User: The target is a tail assembly chaperone.

Target sequence: MAVITDASKLEVGDILAPAPSTLRMSDVRRVTGLRTVRGVETYQLVEFEGVDGTGRGEISLRSIMLVTVLHPVLPEELPGMLAEVEPGESFQVYRGKDGVFYA

Starting minibinder: SDANRIMAIEYFEFPDGSVRLTLWSAAGRRMTVTQVSDTHVEVEFRGRRTIKAIPPNTGREELIALAKRIFRRLLREADQ

The predicted pose of the binder on its target:
């Protein structure tokens, strides 16, 4: 299951879900670099690459911003995760290349 | 206002080298700026898309500064 956490708790290798306003697989990102920039406001400078070679980039966001961290999911785990979804609840799974899933 | 504070700025480079910027406000509003040529960007905000000319050879920092100015203006207009 996806984990909602502060941007300040990100680690290199974490898989970021797309921003809330987009649900595209191309926007699933792996953190490749992190730096905290301190000042009047504290920001996380997050370098990333798309998990399937969909691009790369950098995002600066305030440390207290909530982000969603995904995990690679084995295909055999999906039925059990889906069985736990309650009526009216949405559950997003991102299908990558070669049968890799993120959730 | 605090609701219009820019909380996140994303610079994204696609495999073909094209660039998209995405900015978020504290209230959760979003704007994207996509460079469509050396001299033009497409700005999308609240479902509207507009084309804006930019100087040739506009670099990353210049694009970010432009995007911030546009976003702040659009946020102010949306509050009216």
């Amino acid at each position: 299951m996806a984990v909602i956490t502060d941007a300040s708790k990100l680690e290199v290798g974490d898989i970021l879900a797309p921003a809330p306003s987009t649900l595209r697989m191309s926007d699933v990102r792996r953190v490749t670099g992190l730096r905290t920039v301190r000042g009047v406001e504290t920001y996380q400078l997050v370098e990333f690459e798309g998990v399937d070679g969909t691009g790369r980039g950098e995002i600066s966001l305030r440390s207290i911003m909530l982000v969603t961290v995904l995990h690679p999911v084995l295909p055999e785990e999906l039925p059990g995760m889906l069985a736990e979804v309650e009526p009216g609840e949405s559950f997003q799974v991102y299908r990558g290349k070669d049968g890799v899933f993120y959730a | 206002s605090d609701a219009n504070r820019i909380m996140a700025i994303e610079y994204f480079e696609f495999p073909d080298g094209s660039v998209r910027l995405t900015l978020w406000s504290a209230a959760g509003r979003r704007m994207t700026v996509t460079q469509v040529s050396d001299t033009h960007v497409e700005v999308e905000f609240r479902g509207r898309r507009t084309i804006k000319a930019i100087p040739p050879n506009t670099g990353r920092e210049e694009l970010i500064a432009l995007a911030k100015r546009i976003f702040r203006r659009l946020l102010r207009e949306a509050d009216q």

Model: All structures and binding effects discussed here are computed predictions, not experimental measurements.

User: The first mutant changes the binder from F to Y at position 12 and R to H at position 20. F12, on the first strand, rests against target F48, T54 and G55. R20, on the second, forms a salt bridge with target D27 but lies near the target's positive R29. Is this a gain or a loss for binding?

Model: A predicted loss, so the starting design remains the parent sequence. Y12 meets target R29, F48 and G55, while H20 gives up the salt bridge and touches target S21. New contacts with target R24 apparently fail to compensate, though either replacement could be responsible.

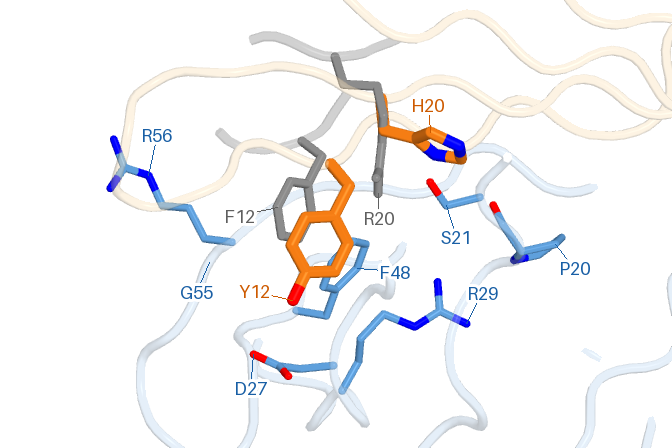
F to Y at position 12 and R to H at position 20 near target S21, D27, R29 and F48, with old side chains gray, new ones orange and target residues blue. Throughout, dashed lines are the polar contacts of just the one model drawn; the text follows the consensus of the predictions, so the two can differ.

User: Binder E10, on the first strand, pairs with target R29 and touches target F48 and I59. Does E to D at position 10 strengthen, weaken or preserve binding?

Model: It strengthens it, by this prediction, and the mutant becomes the parent sequence. D10 keeps the salt bridge and the contact with target I59 but leaves F48, and binder F12 now also lies against target R29. The shorter acid may let that arginine settle beside the ring.

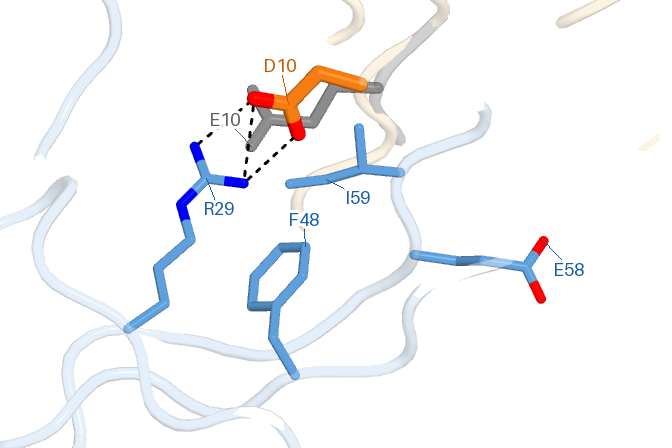
E to D at position 10, with target R29, F48 and I59.

User: Binder M7 pairs its backbone with target R62 and leans on that residue and M65, while F12 covers target R29, F48, T54 and G55. Do M to L at position 7 and F to S at position 12 make a better binder?

Model: No, a far worse one is predicted, with no reliable bound arrangement. Serine probably leaves the ring's site unfilled, although the branched leucine may also fit poorly.

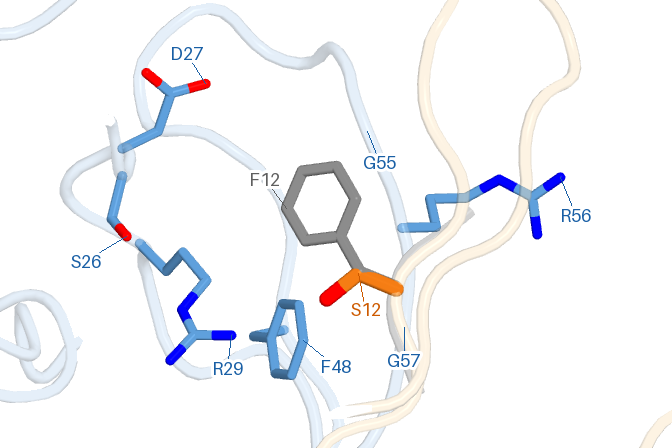
F to S at position 12, with target R29, F48 and G55.

User: Along the first strand, Y11 makes a backbone hydrogen bond to target E58, E13 holds target R56 by both backbone and charge, and F14 grazes target T54 and G55. With Y to A at position 11, E to R at position 13 and F to H at position 14, is binding stronger or weaker than in the parent sequence?

Model: Much weaker, as modelled, and the binder cannot be placed with confidence. Arginine may repel target R56, but the loss of two large aromatic side chains could matter too.

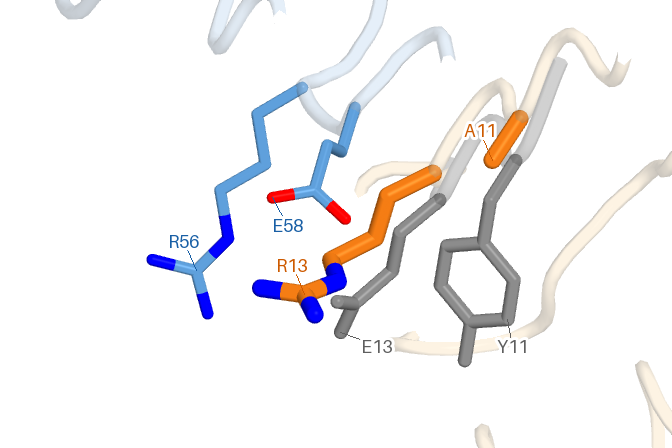
E to R at position 13 and Y to A at position 11, overlaid on the parent's pose beside target R56 and E58.

User: Take Y to N at position 11 alone, where the tyrosine's backbone bonds to target E58. In your view, is that a gain or a loss?

Model: Seemingly a loss, going by the prediction. N11 keeps the same backbone bond, so the contacts do not explain it. Asparagine generally suits strands less well than tyrosine, which may make this binding edge less stable.

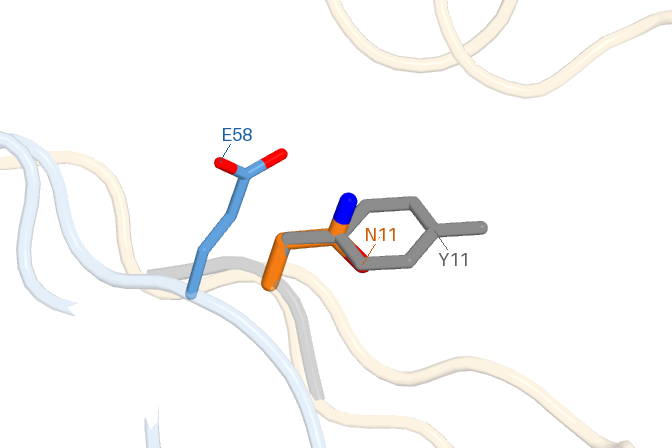
Y to N at position 11, beside target E58.

User: Another mutant combines Y to F at position 11, R to N at position 30 and R to N at position 60. Besides Y11's backbone bond, R30 on the third strand hydrogen-bonds to target S21, and R60 on the helix brushes target E58. What is your best estimate of the effect on binding?

Model: It weakens greatly, by this estimate, and no dependable complex emerges. Asparagine may unsettle both the strand and the helix, but its effects cannot be separated from the loss of the tyrosine hydroxyl.

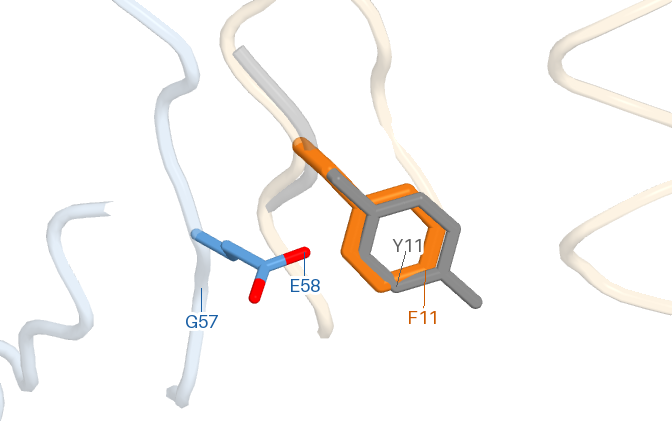
Y to F at position 11, with target G57 and E58.

User: Binder D10 pairs with target R29 and touches I59, while binder F14 only skims target T54 and G55. Do D to E at position 10 and F to W at position 14 improve the binder?

Model: No, it is predicted to be worse. E10 regains target F48 and W14 still makes little contact, while binder F12 loses target R29 and T54, and binder W24 loses target A19. This fits the idea that the longer acid disturbs F12's seating, though the tryptophan may contribute.

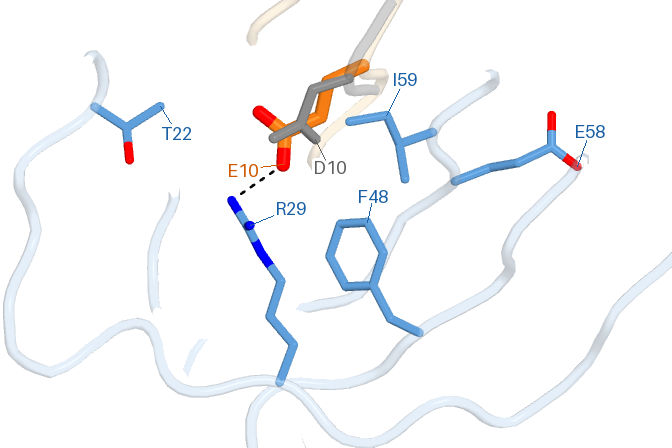
D to E at position 10, with target R29, F48 and I59.

User: Binder Y11 and E13 bond to the backbones of target E58 and R56, and E13 adds a salt bridge to the latter. Is a mutant with Y to N at position 11 and E to D at position 13 stronger or weaker than the parent sequence?

Model: Far weaker, in the prediction. Both backbone bonds survive, but D13 touches target R56 without the salt bridge. Two poorer strand formers and a lost charge pair plausibly outweigh added contacts with target G55, R62 and I64.

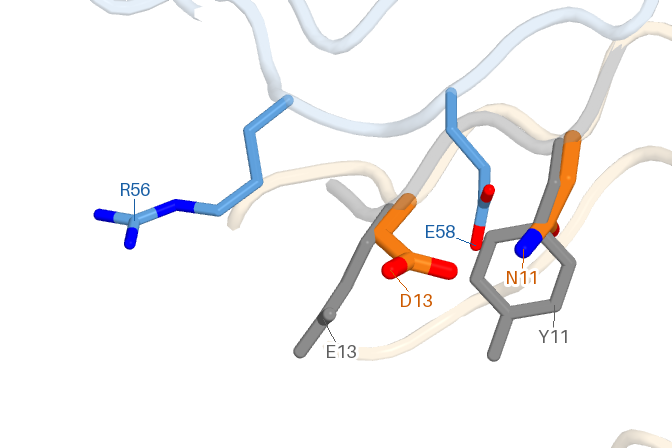
Y to N at position 11 and E to D at position 13, with target R56 and E58.

User: And E to D at position 13 by itself, shortening the side chain that pairs with target R56: gain or loss?

Model: A computed loss, though smaller than with N11 alongside. The backbone bond stays and binder M7 picks up target I64, but the salt bridge goes. Keeping the charge seems insufficient without glutamate's reach or its better fit to a strand.

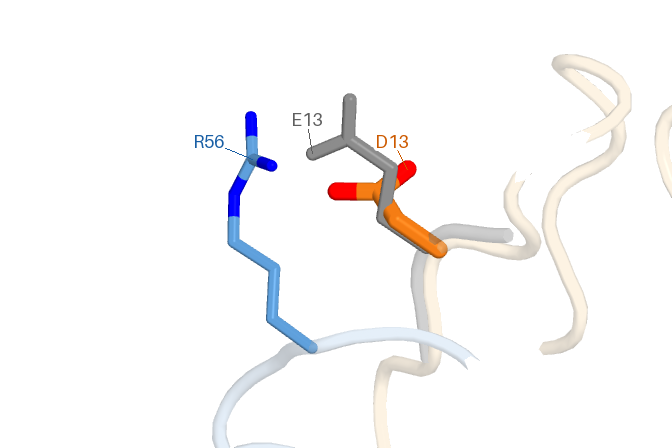
E to D at position 13, beside target R56.

User: Suppose E to D at position 13 comes with F to Y at position 14, whose ring hardly reaches target T54 and G55. Does that strengthen, weaken or preserve binding?

Model: It weakens it sharply, as computed. Y14 gains a hydrogen bond to target D27, while D13 retains only its backbone bond to target R56. The missing salt bridge probably contributes, but the contacts leave the size of the drop unexplained.

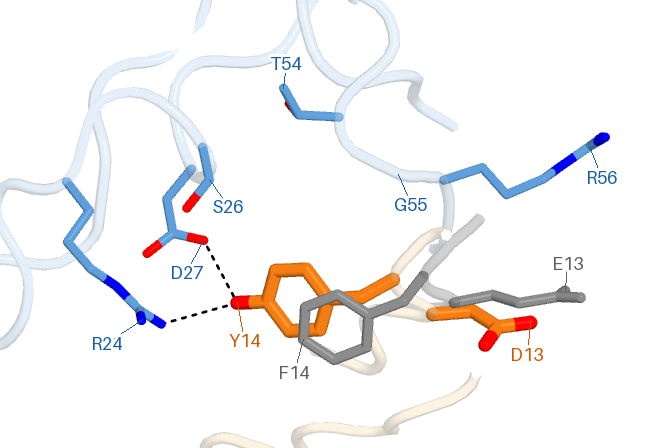
F to Y at position 14 and E to D at position 13, with target D27, T54, G55 and R56.

User: Binder F12 sits against target R29, F48, T54 and G55, E13 pairs with target R56, and P15 in the following loop touches target T54. Do F to S at position 12, E to Q at position 13 and P to M at position 15 make a better binder?

Model: No, a much worse one is expected, and its position on the target is uncertain. Removing the ring, the charge and the rigid proline together may loosen this whole end of the strand.

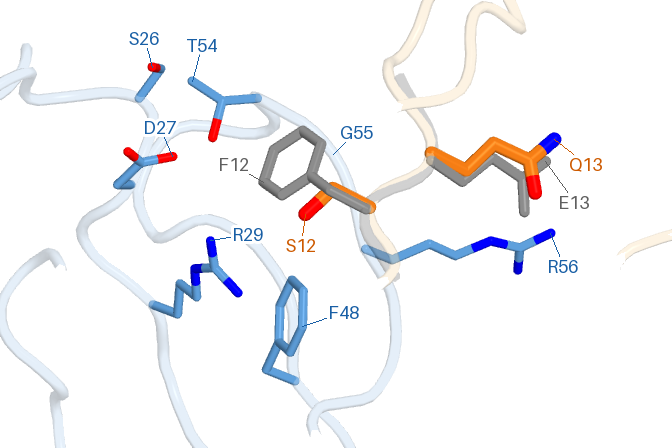
F to S at position 12 and E to Q at position 13, overlaid on the parent's pose near target R29, F48 and R56.

User: With only F to M at position 12, replacing that same ring, is the mutant stronger or weaker than the parent sequence?

Model: Weaker, as modelled. M12 reaches target F48 and G55 but not R29 or T54. A flexible hydrophobic chain apparently covers this patch less well than a flat ring, which can also lie against arginine's charged group.

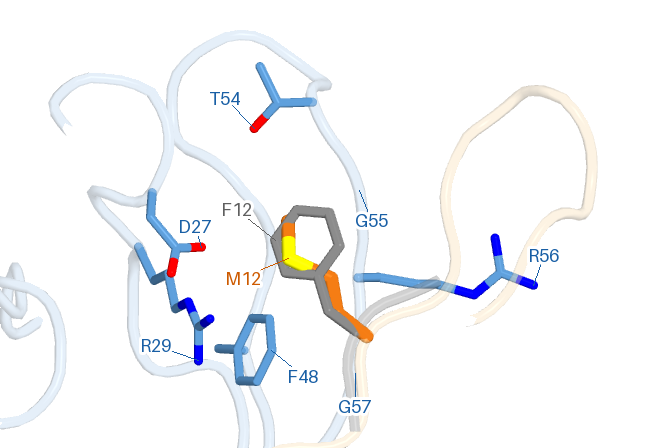
F to M at position 12, with target R29, F48, T54 and G55.

User: Consider Y to W at position 11, R to A at position 30 and R to H at position 72. Y11 bonds to target E58's backbone, R30 bonds to target S21, and R72 on the helix has no lasting target contact. Is this a gain or a loss?

Model: A predicted gain, and all three replacements enter the parent sequence. W11 keeps the backbone bond, while neither A30 nor H72 steadily touches the target. The bond to target S21 therefore looks dispensable, but the contacts do not reveal which replacement helps or why.

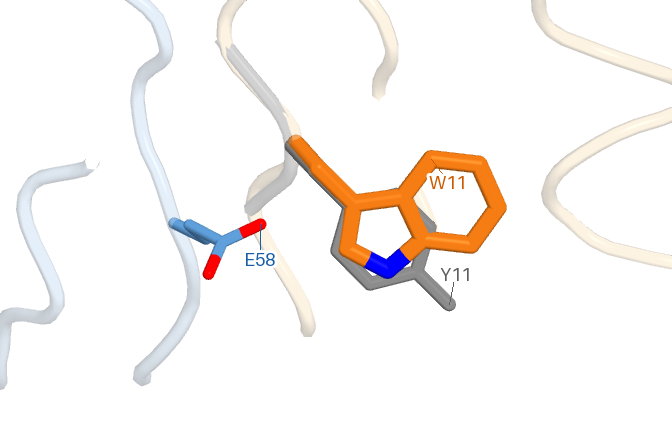
Y to W at position 11, beside target E58.

User: In this parent sequence, E13 and R60 form salt bridges with target R56 and E58, respectively. How do you estimate E to Q at position 13 and R to V at position 60 affect binding?

Model: They weaken it greatly, by this prediction. Q13 keeps the backbone bond and makes another hydrogen bond to target R56, but V60 has no stable contact. Losing both charge pairs probably costs more than the extra packing of binder W11 on target G57 and E58 returns.

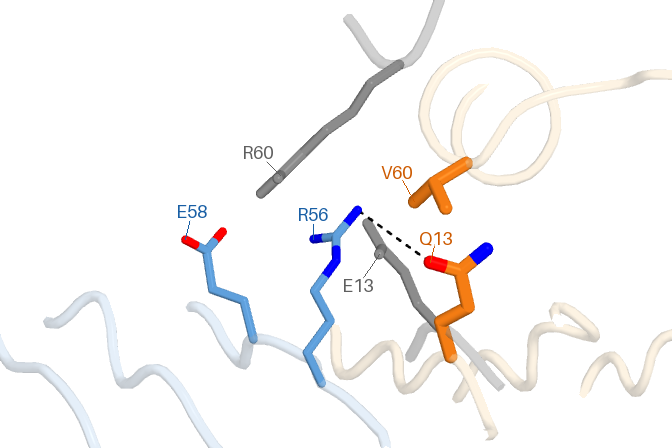
E to Q at position 13 and R to V at position 60, with target R56 and E58.

User: Binder R5, in a loop, pairs with target E41 but sits near the target's positive R62, and binder R60 pairs with target E58. Do R to D at position 5 and R to Q at position 60 make a better binder?

Model: Yes, they are predicted to, and this becomes the parent sequence. D5 lightly touches target R62, and Q60 hydrogen-bonds to target E58. Relief of repulsion, with a polar link retained, may outweigh the lost salt bridges, although neither replacement is tested alone.

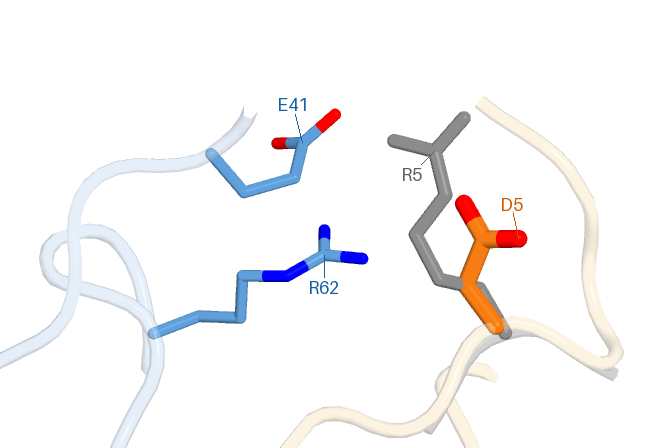
R to D at position 5, with target E41 and R62.

User: Binder E13 now shows only its backbone bond to target R56. Is a mutant with E to L at position 13 stronger or weaker than the parent sequence?

Model: Far weaker, as computed, with no trustworthy placement on the target. Leucine could make the same backbone bond, so that contact does not explain the result. Glutamate's attraction to target R56 may matter even without a persistent salt bridge.

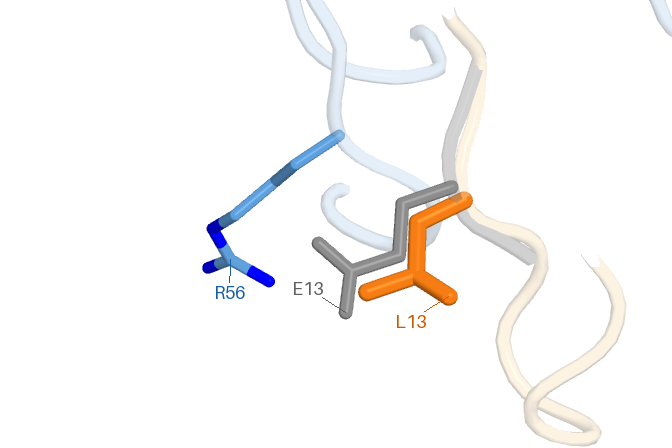
E to L at position 13, beside target R56.

User: Which design is best overall?

Model: The one carrying R to D at position 5, E to D at position 10, Y to W at position 11, R to A at position 30, R to Q at position 60 and R to H at position 72. It is predicted to bind far better than the start, with a confidently modelled interface.

Its sequence: SDANDIMAIDWFEFPDGSVRLTLWSAAGRAMTVTQVSDTHVEVEFRGRRTIKAIPPNTGQEELIALAKRIFHRLLREADQ

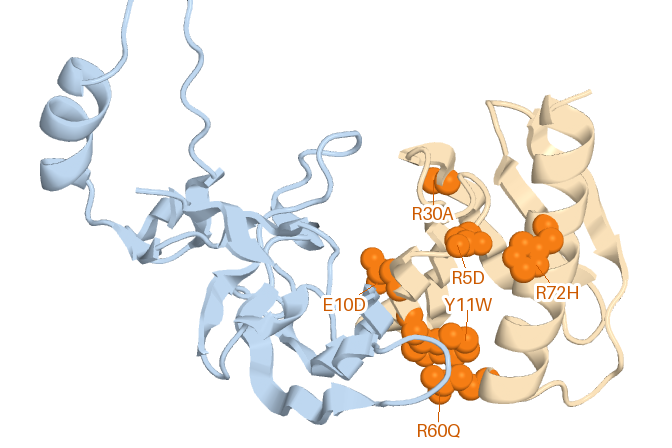
The whole final complex, with the target pale blue, the binder pale orange and side chains that differ from the start as orange spheres.

User: What does this target want from a binder?

Model: The predictions favor a strand running alongside the target's own, with binder positions 7, 9, 11 and 13 bonding to the backbones of target R62, S60, E58 and R56. Along it, they prefer a short acid at 10 for target R29, a large aromatic at 11, phenylalanine at 12 against target R29, F48, T54 and G55, and glutamate at 13 beside target R56.

Around that core, the best design has M7 against target R62, I64 and M65, P15 on target T54, R20 paired with target D27, W24 on target A19 and Q60 bonded to target E58, though none is tested separately. The predictions argue against removing the ring at 12, putting asparagine at 11, and shortening the acid at 13 or removing its charge. More tentatively, they favor keeping positive charge at position 5 away from target R62.